Student: The target is a uroporphyrinogen decarboxylase (URO-D) domain-containing protein from the Terrabacteria group.

Target sequence: MGNITYFGDDLGMQKGIAIGQERWRKYLKPCYKKLYGMIKAKKQDALIYMHTDGCIWEIMPDLVECGVNMINPQYRANGLDNLVRVCKGKIPINLDLDRQLFPFATRSEIFDHVGECVKAMYLPQGGLGLNAELNYEVPLENIVAVLDALEKYRHYKS

Starting minibinder: SREEWERELRPIAAEQRRRIAAADAADAGDPSAPVNRATLTLTPGGLKYEVLLSPELNELVRRMLQ

All structures and binding effects here are computational predictions, not measurements. What does the binder substitution M64→F do?

Tutor: M64, in the binder's second helix, rests against target I4, L47, Y49 and M70. Predicted binding hardly changes. Phenylalanine keeps target I4 and Y49 and exchanges the others for Y6, apparently an even trade, so M64 stays.

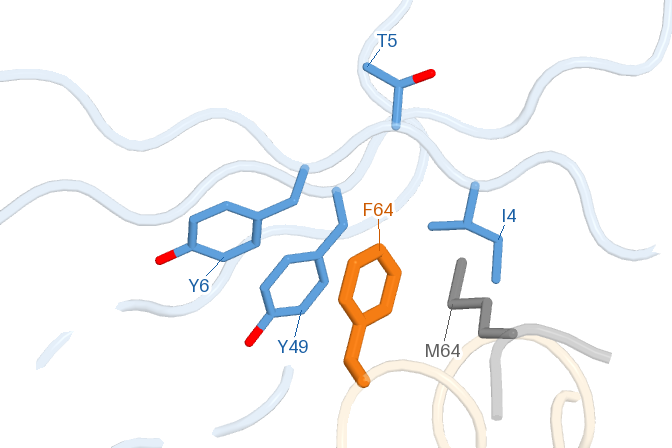
M64→F near target I4, Y6 and Y49, with the old side chain overlaid in gray, the new one in orange and target residues in blue. Each close-up shows one of several predicted models, with close polar atoms joined by dashes; the text follows the consensus of the predictions, so the two can differ.

Student: What about L9→V, in the first helix?

Tutor: L9 sits against target L140 and I143. This variant is predicted to weaken binding and is dropped. Valine only grazes both residues, probably because it is too short to fill this hydrophobic patch.

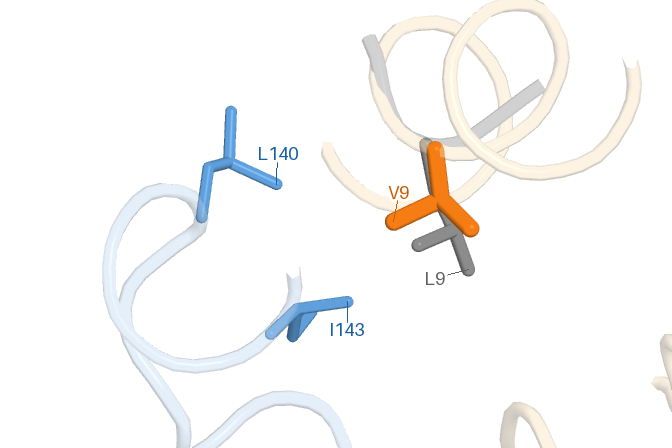
L9→V beside target L140 and I143.

Student: And L52→F, in the second strand?

Tutor: L52 makes only glancing contact with target L128 and G129. The substitution is predicted to strengthen binding and enters the parent sequence. The ring lies against target M70, N94 and G129, likely filling space that leucine leaves open.

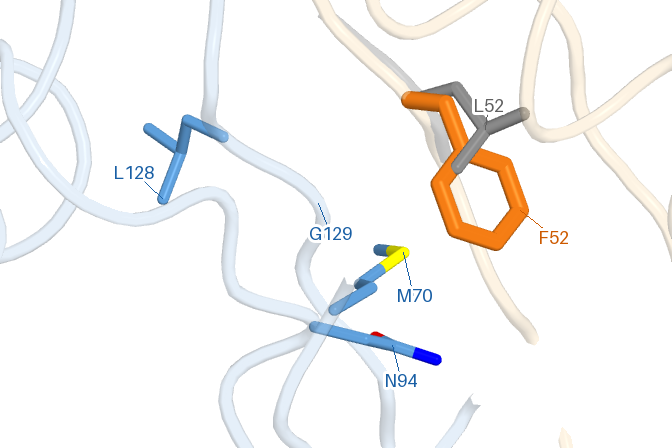
L52→F among target M70, N94, L128 and G129.

Student: How does R63→I fare?

Tutor: R63, in the second helix, touches target L47. Predicted binding is about the same, and R63 stays. Isoleucine finds no lasting contact, suggesting that the original one contributes little.

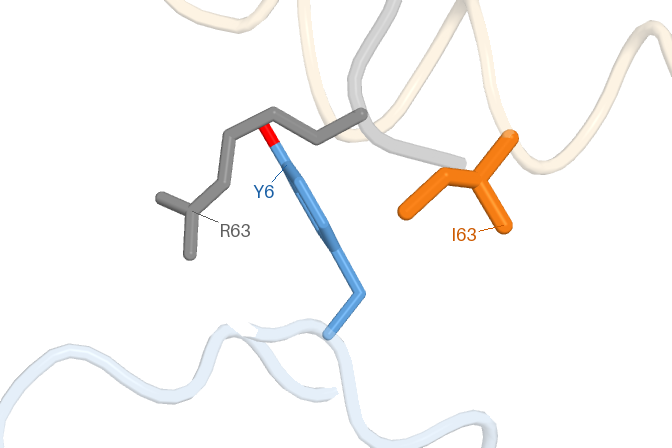
R63→I overlaid near target Y6.

Student: What happens with V51→P?

Tutor: V51 pairs its backbone with target L130, and touches that residue, L150 and R154. Proline is predicted to impair binding severely and is rejected. Those contacts persist in the model, so they don't explain the loss. Proline's constrained backbone and missing amide hydrogen may suit a pairing strand poorly.

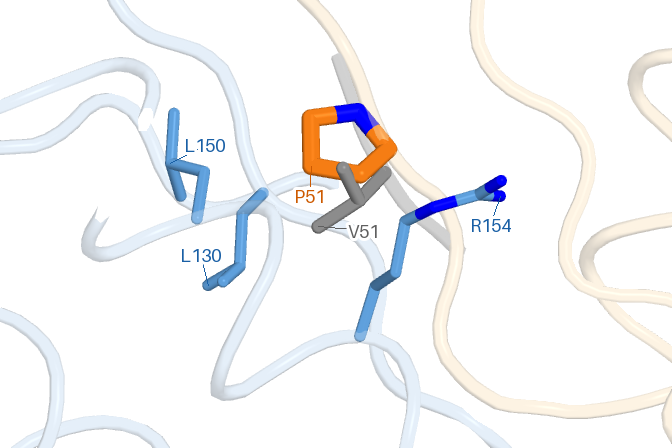
V51→P with target L130, L150 and R154.

Student: And E8→D?

Tutor: E8, in the first helix, leans on target L140. The predicted effect is neutral, leaving the parent sequence unchanged. Aspartate still reaches L140, so the extra length seems unnecessary.

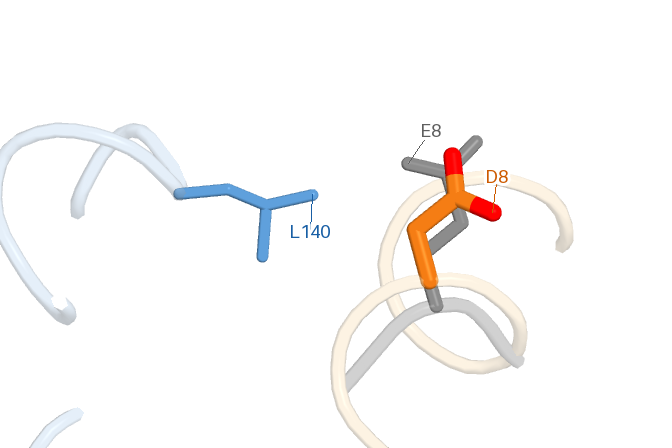
E8→D beside target L140.

Student: What about S1→M, at the binder's N-terminus?

Tutor: S1 just brushes target Y136. Methionine is predicted to weaken binding, so serine stays. The new side chain has no stable target contact, and the contacts offer no clear explanation.

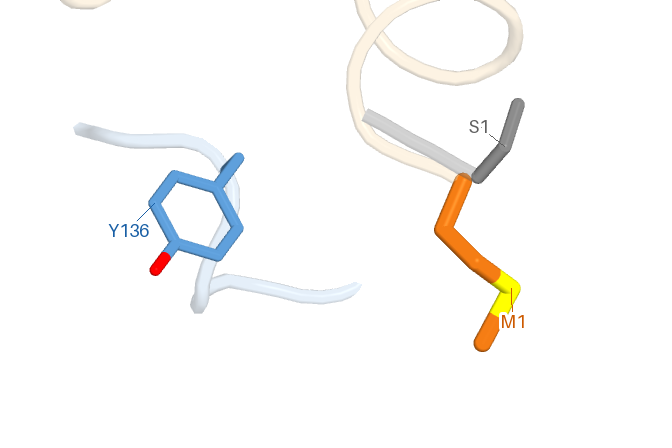
S1→M near target Y136.

Student: What does L57→Q do?

Tutor: L57, in the loop after the second strand, contacts target M70, G127 and L128. Predicted binding holds level, and L57 is retained. Glutamine hydrogen-bonds to the backbone of target G127, perhaps offsetting the lost packing.

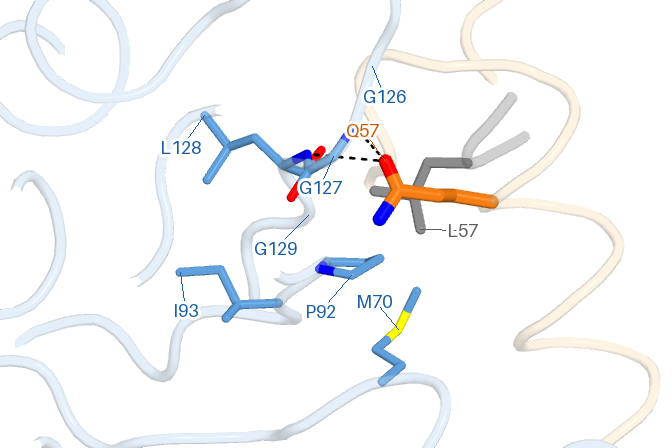
L57→Q among target M70, P92, G127 and L128.

Student: And N36→M, in the first strand?

Tutor: N36 lies against target R154, hydrogen-bonding to it through both backbone and side chain. This variant is predicted to weaken binding greatly and is discarded. Methionine keeps the packing and the bond from its own backbone, but its side chain cannot bond to the backbone of R154, which probably accounts for the loss.

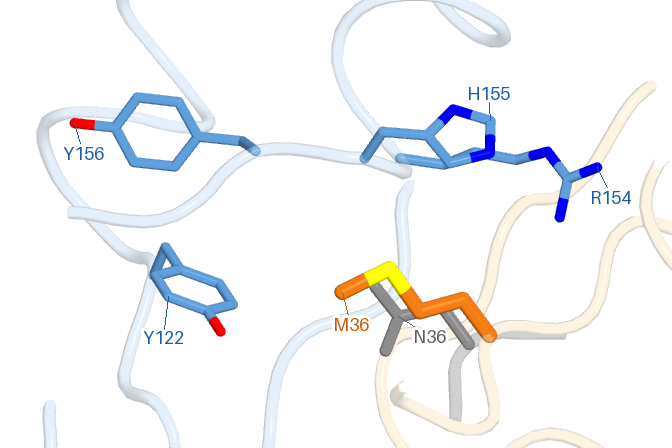
N36→M with target Y122, R154, H155 and Y156.

Student: How about the binder's Y49→I?

Tutor: Binder Y49 pairs with the backbone of target A132, touches L147 and L150, and hydrogen-bonds to E151. Little change in binding is predicted, so tyrosine remains. Isoleucine loses the E151 bond but preserves the pairing and hydrophobic contacts, which seem to matter more.

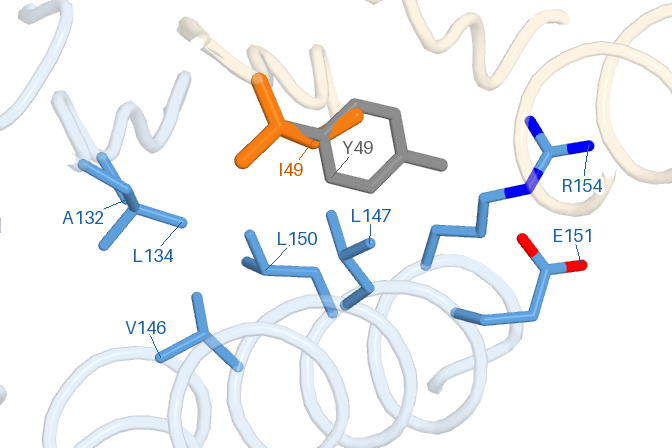
Y49→I near target A132, L147, L150 and E151.

Student: And K48→R, next to it?

Tutor: K48 lies along target N131 and E133. The variant matches the parent sequence in predicted binding and isn't adopted. Arginine adds a salt bridge to E133, whose benefit may be cancelled by the cost of shedding water.

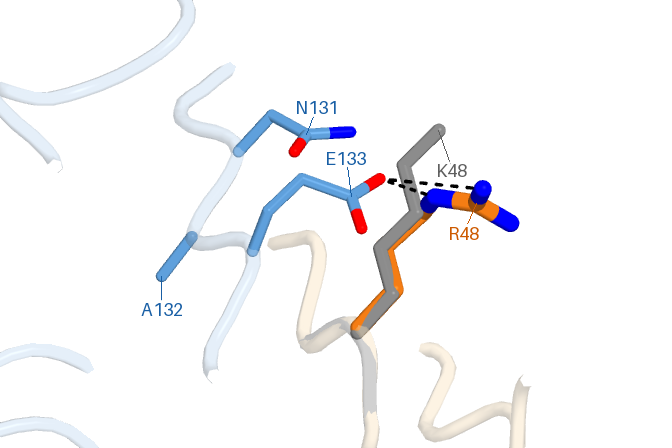
K48→R with target N131, A132 and E133.

Student: What comes of L60→Q?

Tutor: L60, in the second helix, meets target L47 and M70. Predicted binding is essentially unaffected, and leucine stays. Glutamine only skims target I4 and L47, so close packing here appears dispensable.

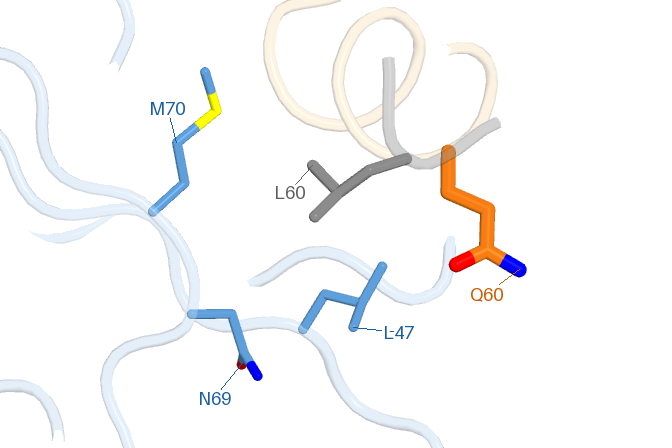
L60→Q near target L47, N69 and M70.

Student: And A38→G?

Tutor: A38, in the first strand, touches target R154. No real shift in binding is predicted, and alanine is kept. Glycine nearly loses the contact, suggesting that the methyl group adds little.

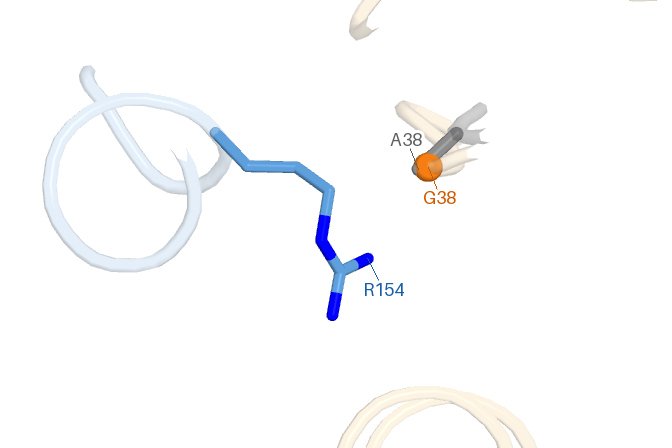
A38→G beside target R154.

Student: What about A23→N?

Tutor: A23, in the first helix, scarcely reaches target E151, R154 and H155. Predicted binding is similar, so the parent sequence stands. Asparagine hydrogen-bonds to E151 and contacts H155, but packing lost along the binder's second strand may offset this.

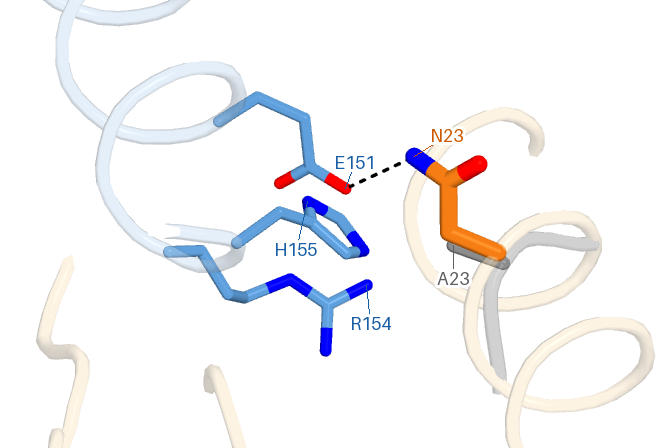
A23→N with target E151, R154 and H155.

Student: How does L9→E fare?

Tutor: In the current parent sequence, L9 rests on target I143. Glutamate is predicted to impair binding sharply and is rejected. The modelled placement is too uncertain to assign contacts. Together with the valine result, this suggests that the site needs a nonpolar side chain with enough reach.

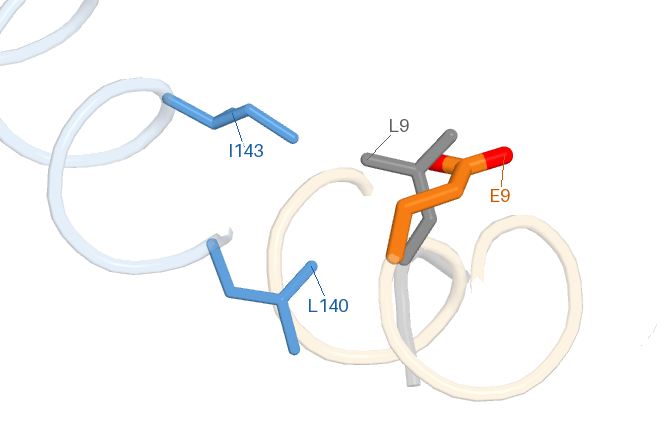
L9→E near target L140 and I143.

Student: And Q16→Y, further along that helix?

Tutor: Q16 contacts target L147. Tyrosine is predicted to improve binding and joins F52 in the parent sequence. It keeps the L147 contact and hydrogen-bonds to target D148, while binder R19 and D27 gain salt bridges to target E151 and R154, respectively. These gains plausibly outweigh losses elsewhere, including binder Y49's bond to E151.

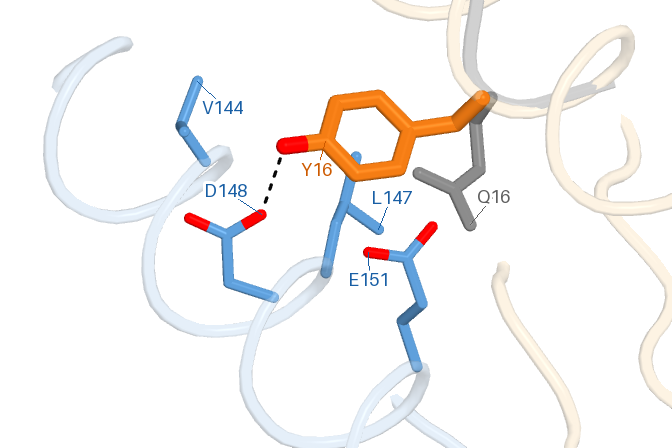
Q16→Y among target V144, L147, D148 and E151.

Student: What does R2→Q do?

Tutor: R2 lies against target Y136. The substitution leaves predicted binding much as it is and isn't carried forward. Glutamine keeps that contact and bonds to Y136 through its backbone, so the positive charge seems inessential.

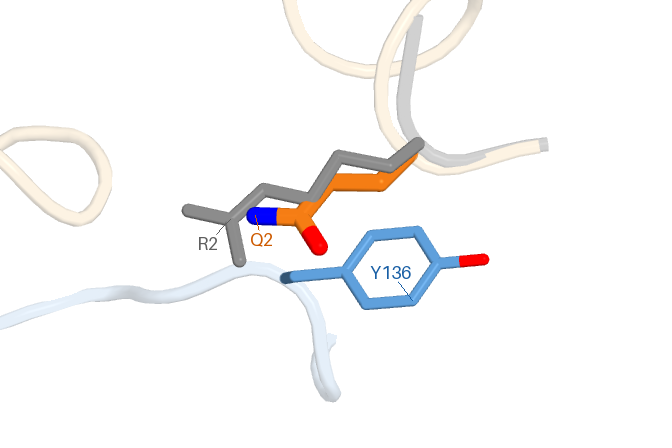
R2→Q beside target Y136.

Student: And S54→G?

Tutor: S54, just past the second strand, touches target G126 and hydrogen-bonds to the backbone of G127. This variant is predicted to strengthen binding and becomes the parent sequence. Glycine only brushes target P124, Q125 and G126, so its own contacts don't explain the gain. Its flexibility may let the strands settle differently: binder A38 regains contact with target R154, and binder K48 with target N131.

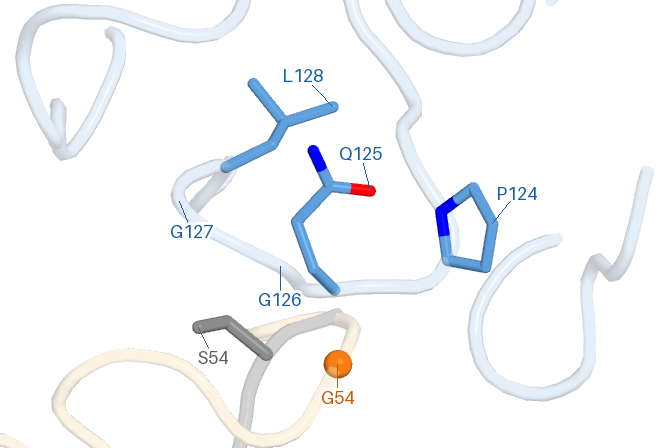
S54→G along target P124, Q125, G126 and G127.

Student: What about E50→N?

Tutor: E50, in the second strand, hydrogen-bonds to target N94 and N131. Predicted binding is comparable, and E50 stays. Asparagine bonds to target N94 and the backbone of L130, apparently an equivalent polar arrangement.

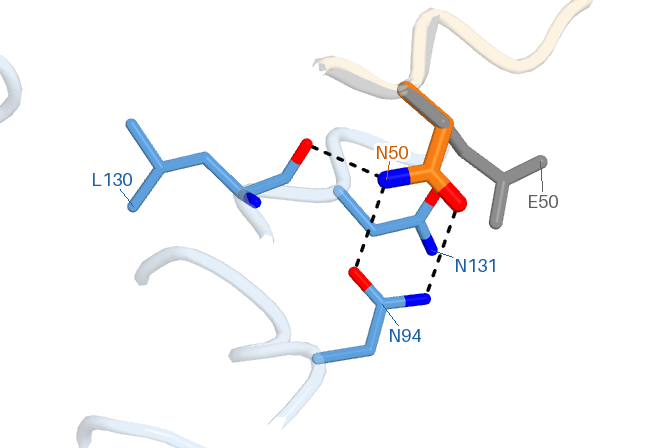
E50→N with target N94, L130 and N131.

Student: Which design is best overall?

Tutor: The one carrying Q16→Y, L52→F and S54→G, which together are predicted to improve binding greatly over the start, with a confidently modelled interface.

Its sequence is: SREEWERELRPIAAEYRRRIAAADAADAGDPSAPVNRATLTLTPGGLKYEVFLGPELNELVRRMLQ

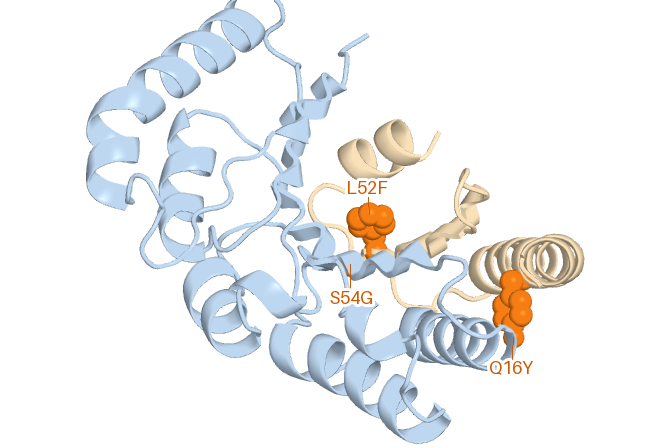
The whole final complex, with the target in pale blue, the binder in pale orange and the substituted positions as orange spheres.

Student: What does this target want from a binder?

Tutor: The predictions favor a strand, binder residues 47 to 53, that pairs with the backbone of target L128, L130, A132 and L134. Alongside it, a helix sets binder W5, L9 and I12 against the hydrophobic target patch of L140, I143 and V144.

On the binder, they favor leucine's nonpolar reach at 9, an aromatic that can hydrogen-bond at 16, a polar side chain at 36 that bonds to target R154, an aromatic ring at 52 and glycine at 54. Peripheral positions such as 60, 63 and 64 tolerate the substitutions tried, and extra polar bonds at 23 or 48 bring no clear predicted gain. The choices to avoid are a shorter or acidic side chain at 9, proline at 51, and methionine at 36 or, for unclear reasons, at 1.